Tuning a nanobody against a nucleotidyltransferase domain-containing protein

The target, a nucleotidyltransferase domain-containing protein from Gammaproteobacteria: MKALAIFGSTARNEREFDSDIDMIGIYEGSIIKSVNHANVSLFLYPEKVLNEKMLSGDLFALHLVKESIPIFGEETLNKIYSRFKYKDSYREEMDTSLMLAFKILNLYEELTVFNEANKKLVWSLRTFIISVSAQDQTPVFSKKLIAGYLKLLSINSESILRLINMKSMKSKLPKCILNEFKSLFDELYVKFGSKHLLANESLINDIIDGIKGLDKVSDY

The starting nanobody: QVQLQESGGGLVQAGGSLRLSCAASGTILSIRAMGWYRQAPGKEREFVAAIFFGGSTKYADSVKGRFTISRDNAKNTVYLQMNSLKPEDTAVYYCAVLNGEVTDTSYNEYWGQGTQVTVSS

Modelled complex:
């Protein structure tokens, strides 16, 4: 392993009780790997793959540049991070997040297992606002900064923060919370709409299939 | 691929009511914003009403309080209830799938063929 860093809430000293410790490792391999043990999530990247993400302005790469703290191999990490370039547009990430949210909300009442749907609904909200902030080149990644980033008519920042915290909910969300998500995403759709949606349908379908797969485990 | 089909148009006296329907093929209607537009002879298409996924609605000022947009996801159908009709409501009414701003029709991804509404004085 060439380098290792922590990032996210642990790197910000904002880690809540029982939250995961997020780590990035640079290793001698050909594919991205994810290793989870207890409360640690380790993302293993080949240097070449992470360099490509830096050059393409990928949102995960941006998160590492802004919020990682090296454990070792800081020179290797700094070289990789220095390659980062913002995209010309984060429209694809914005549109993907909106369409994913609408698809999750559309199927929500038909589910019997809710934890993955709740996580991905919150992921879509966070990713949308992160994408807007990346487009502005004033990126935010903490839930408090995300919740306060946009000034919306339908919902205030305290309520957005409450919605972000729903990722931990393992059961069906209350109807009032679902209605807040719906109103929020309707306002975002109107405010940030475009002539042509550039959503990543492959990613959306993979996530939706994952949600449906967990729900269908008991069918056979 | 989405196909939209309007129905429910016709001739009605001023002060009367009509209910327009827009049936969509597939499941796209349940995850998209939908709207009604109208075009009188010699005029551009204008916005009438929109309903968003979360149930939020918008109306043109000229129809507020008289027209109601609704949707039935089980039937994959959007409705426009038109009450207190006026001769100036005479137009071809179009259903559309929306991507953004309701007043800029270049944002609309799919259109129906239209249904004629005629309001006699």
């Amino acid at each position: 392993m060439k380098a290792l860093a922590i990032f996210g809430s642990t790197a910000r000293n904002e880690r809540e009780f029982d939250s995961d410790i997020d780590m990035i490792g640079i290793y001698e391999g050909s594919i991205i790997k994810s290793v989870n043990h207890a409360n640690v999530s380790l993302f293993l990247y080949p240097e070449k793959v992470l360099n490509e993400k830096m050059l393409s302005g990928d949102l995960f790469a941006l998160h590492l540049v802004k919020e990682s703290i090296p454990i070792f191999g800081e020179e290797t990490l700094n070289k990789i991070y220095s390659r980062f370039k913002y995209k010309d547009s984060y429209r694809e990430e914005m549109d993907t997040s909106l369409m994913l949210a609408f698809k999750i909300l559309n199927l929500y009442e038909e589910l019997t297992v809710f934890n993955e749907a709740n996580k991905k609904l919150v992921w879509s909200l966070r990713t949308f606002i992160i994408s807007v902030s990346a487009q502005d080149q004033t990126p935010v990644f903490s839930k408090k900064l995300i919740a306060g980033y946009l000034k919306l008519l339908s919902i205030n920042s305290e309520s957005i923060l409450r919605l972000i915290n729903m990722k931990s909910m393992k059961s069906k969300l209350p109807k009032c919370i679902l209605n807040e998500f719906k109103s929020l995403f309707d306002e975002l759709y109107v405010k940030f709409g475009s002539k042509h949606l550039l959503a990543n349908e492959s990613l959306i379908n993979d996530i939706i299939d994952g949600i449906k797969g967990l729900d269908k485990v008991s069918d056979y | 691929q989405v196909q939209l089909q309007e129905s429910g148009g016709g001739l009605v006296q001023a002060g009367g009511s009509l209910r327009l329907s827009c049936a969509a093929s597939g499941t796209i209607l349940s995850i998209r914003a939908m709207g009604w537009y109208r075009q009188a002879p010699g005029k551009e298409r204008e916005f009438v009403a929109a309903i968003f996924f979360g149930g939020s609605t918008k109306y043109a000022d000229s129809v507020k309080g008289r027209f109601t947009i609704s949707r039935d996801n089980a039937k994959n159908t959007v409705y426009l209830q038109m009450n207190s009709l006026k001769p100036e409501d005479t137009a071809v009414y179009y259903c559309a799938v929306l991507n953004g701003e309701v007043t800029d029709t270049s944002y609309n991804e799919y259109w129906g063929q239209g249904t004629q509404v005629t309001v006699s004085s």

The site spans helical target residues, including Phe102, Asn106, Asp186, Tyr189 and Val190, and a loop carrying Lys195. The nanobody's binding loops divide it up: CDR1 meets Asn106 and Tyr189, CDR2 surrounds Asp186, and CDR3 reaches Tyr189 and Lys195. Numbering runs sequentially along each chain, without an antibody scheme.

All structures and binding changes here are computed, not measured. Each step makes one or more swaps in the parent, the best design so far, and is compared with it.

Problem: What does S106T do in the nanobody's CDR3?

Solution: The swap is predicted to be very harmful. Ser106 only grazes the target's Lys195, yet with threonine there is no reliable bound model. So faint a contact does not explain the result. The starting design remains the parent.

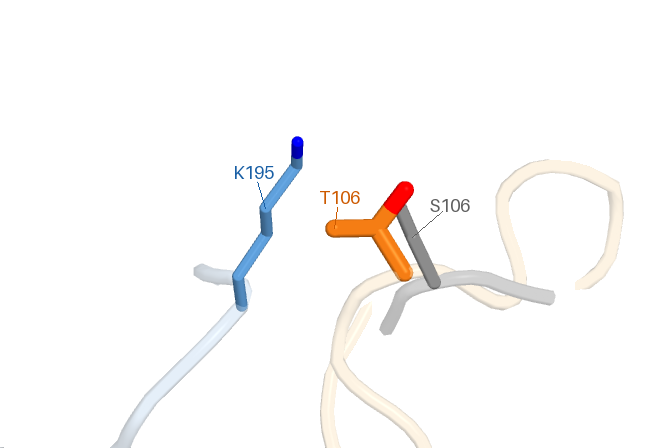
S106T overlaid on the parent's pose near target Lys195, with the old side chain gray, the new one orange and target residues blue. Each close-up shows one of several predicted models, with close polar atoms joined by dashes; a bond that most other predictions lack is treated as absent in the text.

Problem: How does N99D, also in CDR3, fare?

Solution: Predicted affinity is far lower, and serine's neighbours in the loop stay as they were. Asn99 hydrogen-bonds to the backbone of target Lys195, while the variant cannot be placed with confidence. Aspartate has a similar shape but lacks the amide's hydrogen-bond donor, which may be what that backbone needs.

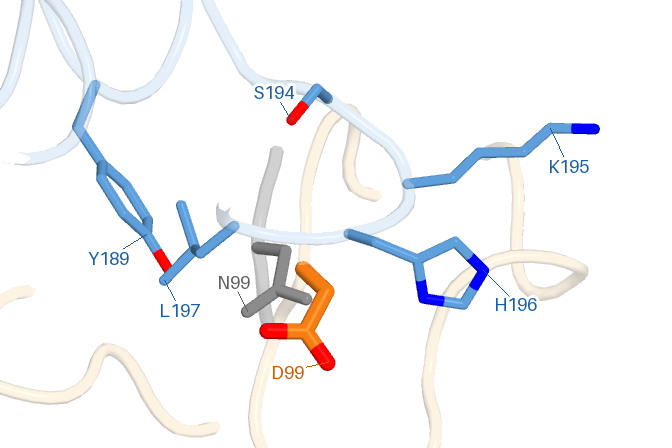
N99D overlaid on the parent's pose beside target Ser194, Lys195 and His196.

Problem: What follows from G100L+Y107F in CDR3?

Solution: The predicted effect is strongly negative, so both are dropped. Gly100 brushes target Tyr189 and Tyr107 rests against target Lys195, but the variant's position is uncertain. Leucine restricts a flexible backbone and phenylalanine removes a hydroxyl; either could be responsible.

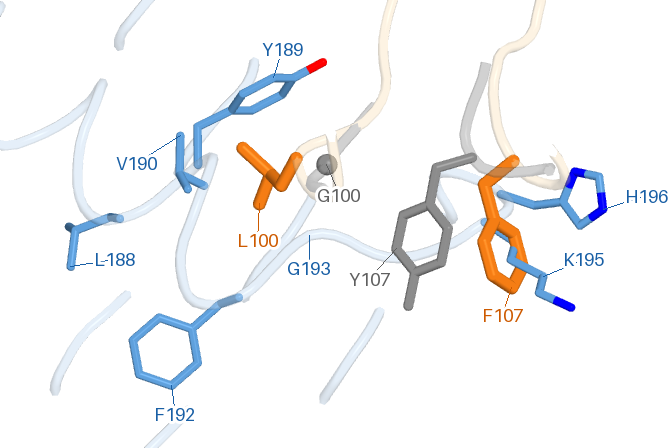
G100L+Y107F overlaid on the parent's pose near target Tyr189, Val190 and Lys195.

Problem: How does A33N in CDR1 compare with the parent?

Solution: It is expected to be a much weaker binder and is set aside. Ala33 lies against target Tyr189, and asparagine yields no dependable complex. A larger, polar group probably fits poorly where a methyl meets the ring.

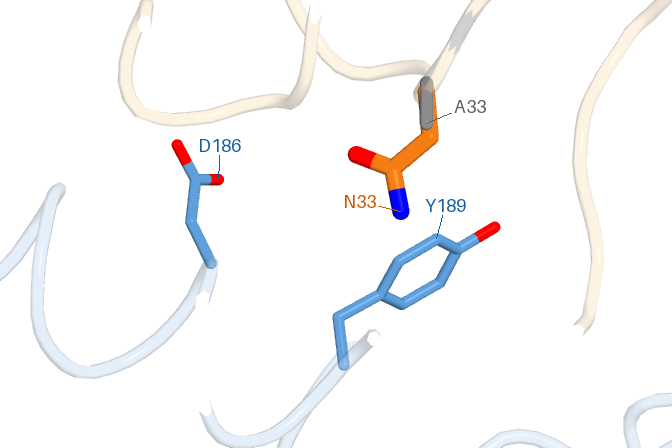
A33N overlaid on the parent's pose with target Asp186 and Tyr189.

Problem: What happens with F53Y+L98Q+Y107F, across CDR2 and CDR3?

Solution: Predicted affinity falls sharply, no trustworthy pose emerges, and the parent stands. Phe53 sits against target Phe102, Leu105 and Asn106, with its backbone bonded to target Asp186. Leu98 bonds through its backbone to target Tyr189. The first two swaps add polarity, which may be costly, but Y107F is present again and the blame cannot be divided.

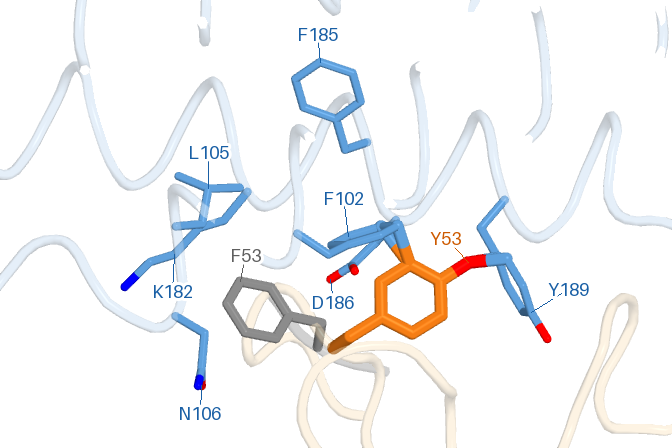
F53Y with target Phe102, Leu105, Asn106 and Asp186.

Problem: What does S56T do in CDR2?

Solution: It is predicted to be helpful. Ser56 touches target Asp186 and hydrogen-bonds to it. Thr56 keeps both interactions and adds a backbone hydrogen bond to the same residue. Threonine retains the hydroxyl, and its branch may steady the backbone facing the carboxylate. This variant becomes the parent.

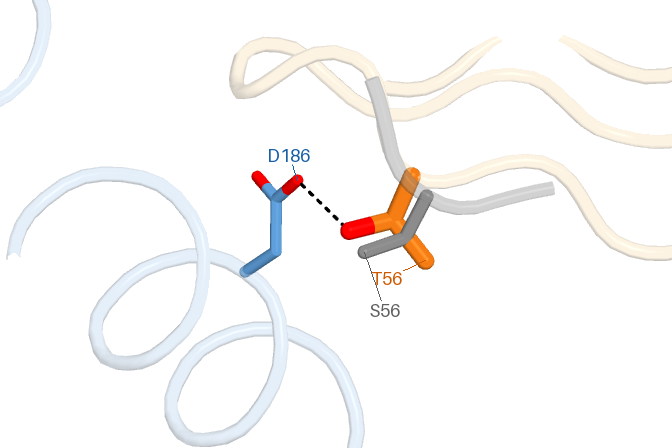
S56T beside target Asp186.

Problem: What is the effect of F52Y+F53M+L98V, in CDR2 and CDR3?

Solution: Predicted affinity is higher, and all three swaps are carried forward. Tyr52 covers target Asp186, Tyr189 and Val190, as Phe52 did. Met53 keeps the contact with target Phe102 and the backbone bond to Asp186, but trades Leu105 and Asn106 for Tyr189. Val98 preserves the backbone bond to Tyr189, while the nanobody's Ile31 loses a contact with Phe102. Flexible methionine may settle well between the two target rings, though no swap can be credited alone.

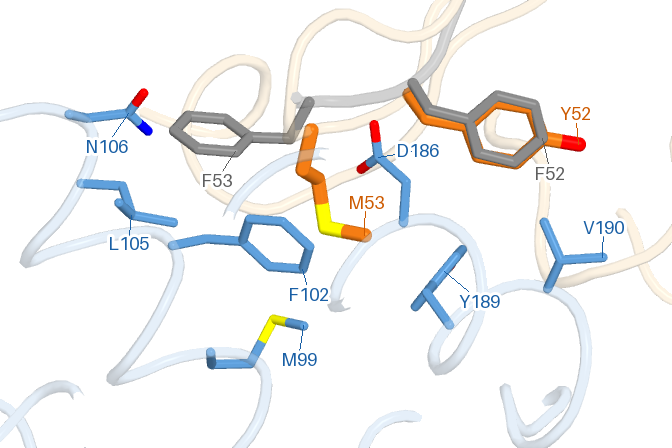
F52Y and F53M among target Phe102, Asp186, Tyr189 and Val190.

Problem: How does CDR2 respond to M53T+G54W+G55H?

Solution: The predicted effect is severely negative, and the parent is unchanged. All three original residues hydrogen-bond to target Asp186 through their backbones; the variant has no credible docking. Rings in place of both glycines could distort this turn, and threonine offers less nonpolar surface than methionine.

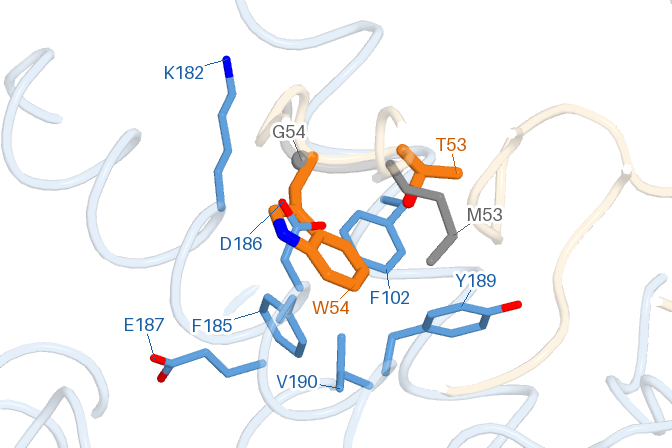
M53T and G54W overlaid on the parent's pose near target Phe102, Lys182 and Asp186.

Problem: What about S30L+V98Y, in CDR1 and CDR3?

Solution: This pair is predicted to be very harmful and is discarded. Ser30 bonds to target Asn106 and Val98 to target Tyr189, both through the backbone. With no reliable model of the variant bound, one can only suspect that a bulkier side chain displaces one of these backbones.

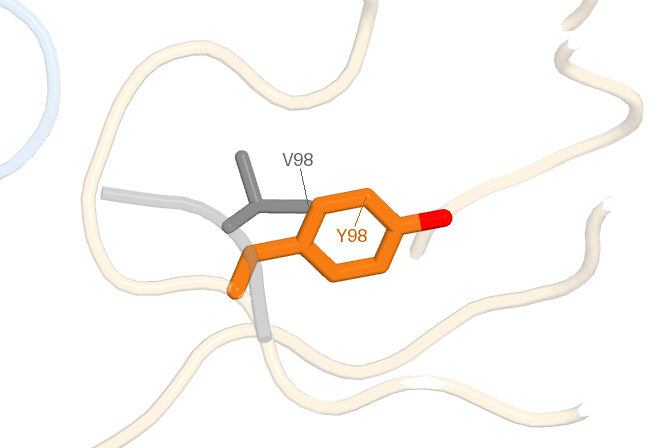
V98Y, with no target residue close enough to be drawn.

Problem: What does A33Y do in CDR1?

Solution: A far weaker binder is expected, so alanine stays. Its contact with target Tyr189 gives way to an uncertain pose. Since amide and aromatic replacements both fare badly, limited room is the simplest inference.

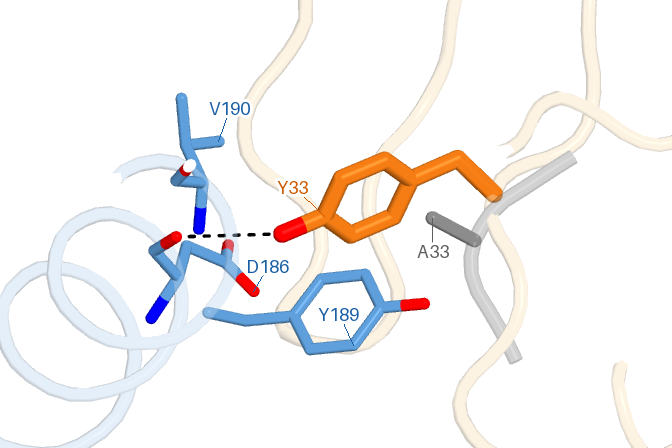
A33Y with target Asp186, Tyr189 and Val190.

Problem: How does N99H+E101I in CDR3 turn out?

Solution: Predicted affinity is much lower, and neither swap is kept. In this parent, Asn99 hydrogen-bonds to target Tyr189 and the Lys195 backbone, while Glu101 skims target Val190. The variant finds no convincing placement. Histidine may miss the amide's bonding geometry, but isoleucine could also contribute.

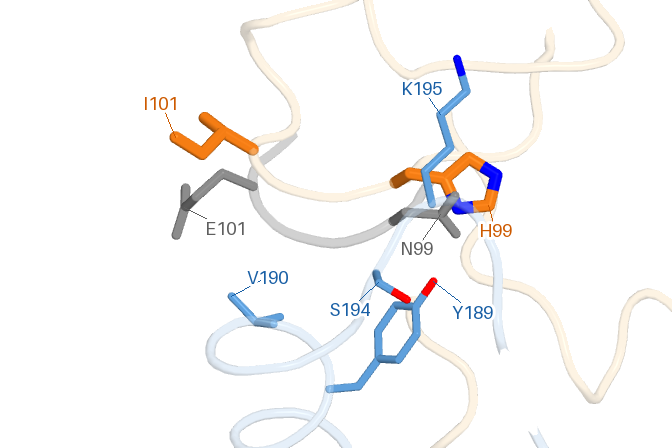
N99H+E101I near target Tyr189, Val190, Ser194 and Lys195.

Problem: What comes of G54K in CDR2?

Solution: The swap is predicted to be highly harmful and is not retained. Gly54 bonds through its backbone to target Asp186. Lysine could in principle pair with that acid, yet no dependable complex forms in the model. The turn may need glycine's small size or backbone freedom.

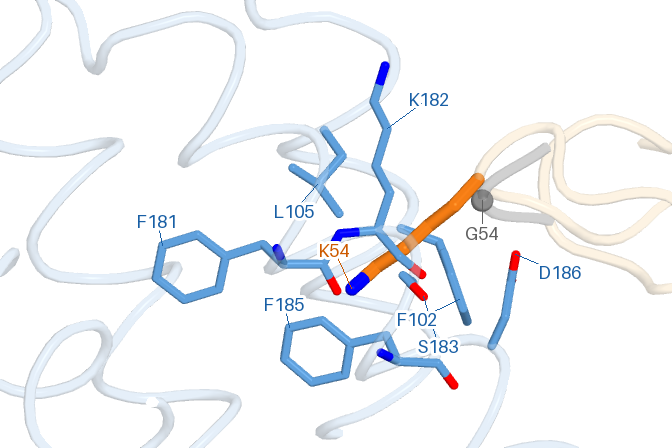
G54K overlaid on the parent's pose near target Phe102, Lys182 and Asp186.

Problem: What does M53W+E101Y do in CDR2 and CDR3?

Solution: The predicted effect is strongly negative, leaving the parent in place. Met53 lies against target Phe102 and Tyr189, whereas Glu101 hardly meets target Val190. The variant's pose is unresolved. Tryptophan may overfill methionine's space, although its effect is not separated from tyrosine's.

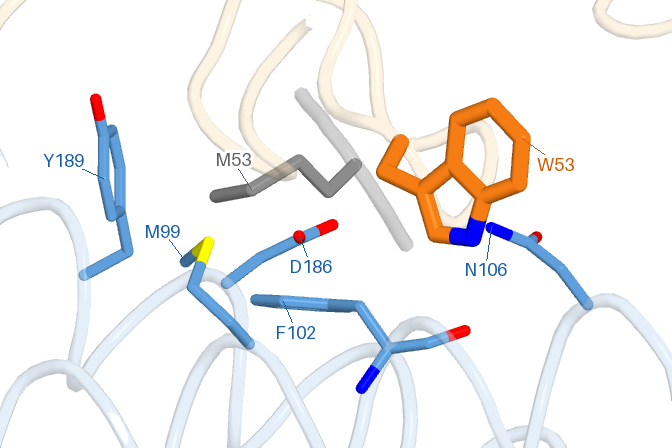
M53W overlaid on the parent's pose with target Phe102, Asp186 and Tyr189.

Problem: How does Y52D in CDR2 fare?

Solution: Predicted affinity drops steeply, so tyrosine remains. Its ring spans target Asp186, Tyr189 and Val190, while aspartate gives no trustworthy bound structure. The swap removes a broad surface and brings a negative charge near Asp186, both plausible costs.

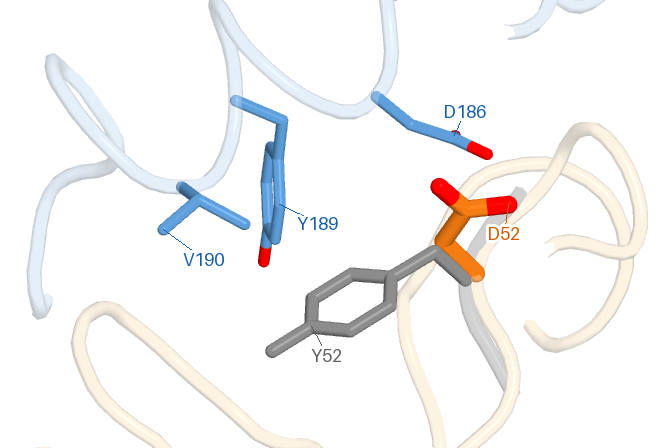
Y52D beside target Asp186, Tyr189 and Val190.

Problem: What results from M53I+Y107Q, in CDR2 and CDR3?

Solution: This variant is expected to be a stronger binder and becomes the parent. Ile53 keeps methionine's contacts with target Phe102 and Tyr189 and its backbone bond to Asp186. Gln107 only grazes target Lys195, as Tyr107 does by this stage. Elsewhere, the nanobody's Ala33 gains a backbone hydrogen bond to Tyr189, and its Glu109 now meets Lys195. The pair may let the loops seat more closely, but the credit cannot be assigned to either swap.

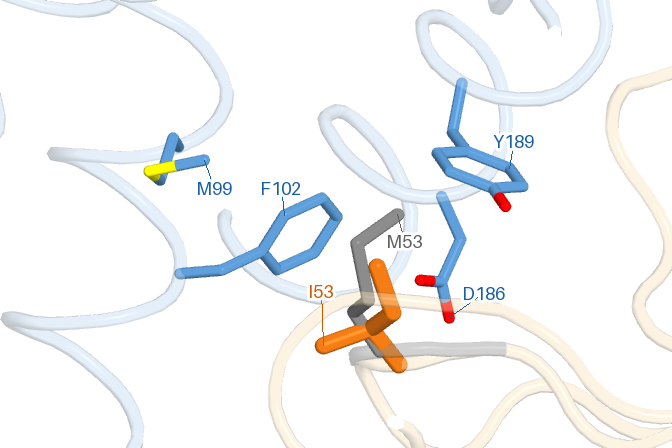
M53I with target Met99, Phe102, Asp186 and Tyr189.

Problem: What does G54S do in CDR2?

Solution: It is predicted to be very harmful, and glycine stays. Ser54 touches target Lys182 and hydrogen-bonds to Asp186, but glycine's backbone bond is gone. Although the nanobody's Gln107 now rests on Lys195, its Ser30 and Ala33 lose their backbone bonds to Asn106 and Tyr189, and its Tyr52 leaves Tyr189. Even a small side chain here seems to shift the whole interface, which fits the lysine result too.

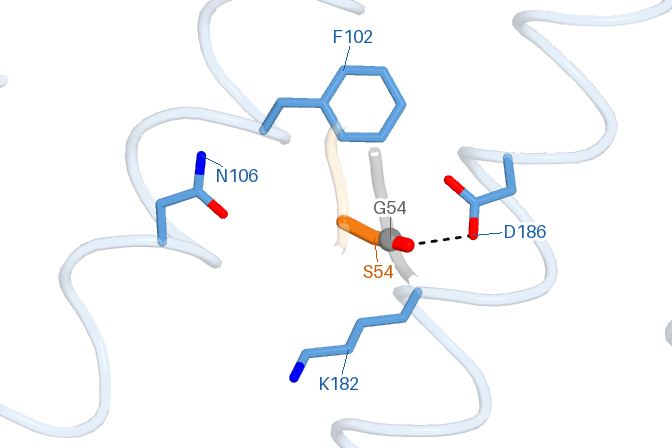
G54S near target Phe102, Asn106, Lys182 and Asp186.

The best design overall carries F52Y+F53I+S56T+L98V+Y107Q. Its modelled interface is confident, and its predicted affinity is far higher than at the start.

Its sequence: QVQLQESGGGLVQAGGSLRLSCAASGTILSIRAMGWYRQAPGKEREFVAAIYIGGTTKYADSVKGRFTISRDNAKNTVYLQMNSLKPEDTAVYYCAVVNGEVTDTSQNEYWGQGTQVTVSS

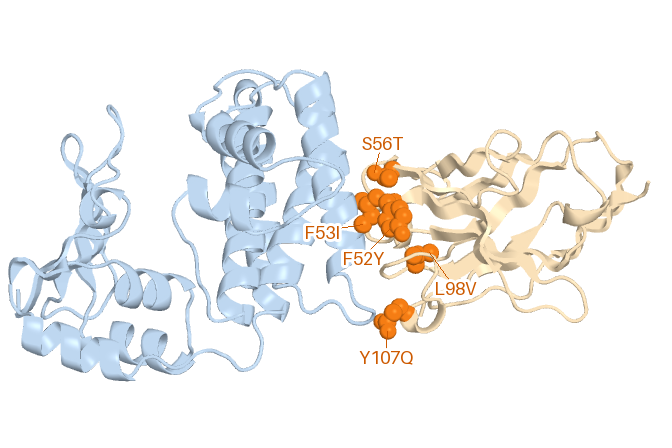
The final complex, with the target pale blue, the nanobody pale orange and the changed side chains as orange spheres.

The predictions favor a binder that wraps target Asp186 in backbone hydrogen bonds from positions 53 to 56, with glycine at 54, glycine left in place at 55 and threonine at 56. Around the target's Phe102, Tyr189 and Val190, they favor an aromatic ring at binder position 52, a medium-sized nonpolar residue such as isoleucine at 53, and a small alanine at 33. Backbone bonds from the binder's Ala33 and Val98 to Tyr189, and from Ser30 to Asn106, complete this core. At the target's Lys195 loop, the favored design keeps Asn99, with Glu109 also against the lysine.

The predictions argue against a side chain at binder position 54, extra bulk at 33, aspartate at 52 or 99, and threonine at 106. Large rings at 53, 55 and 98 are suspect, though introduced only alongside other swaps. Overall, the modelled site favors modest changes that preserve the backbone bonds to Asp186 and Tyr189.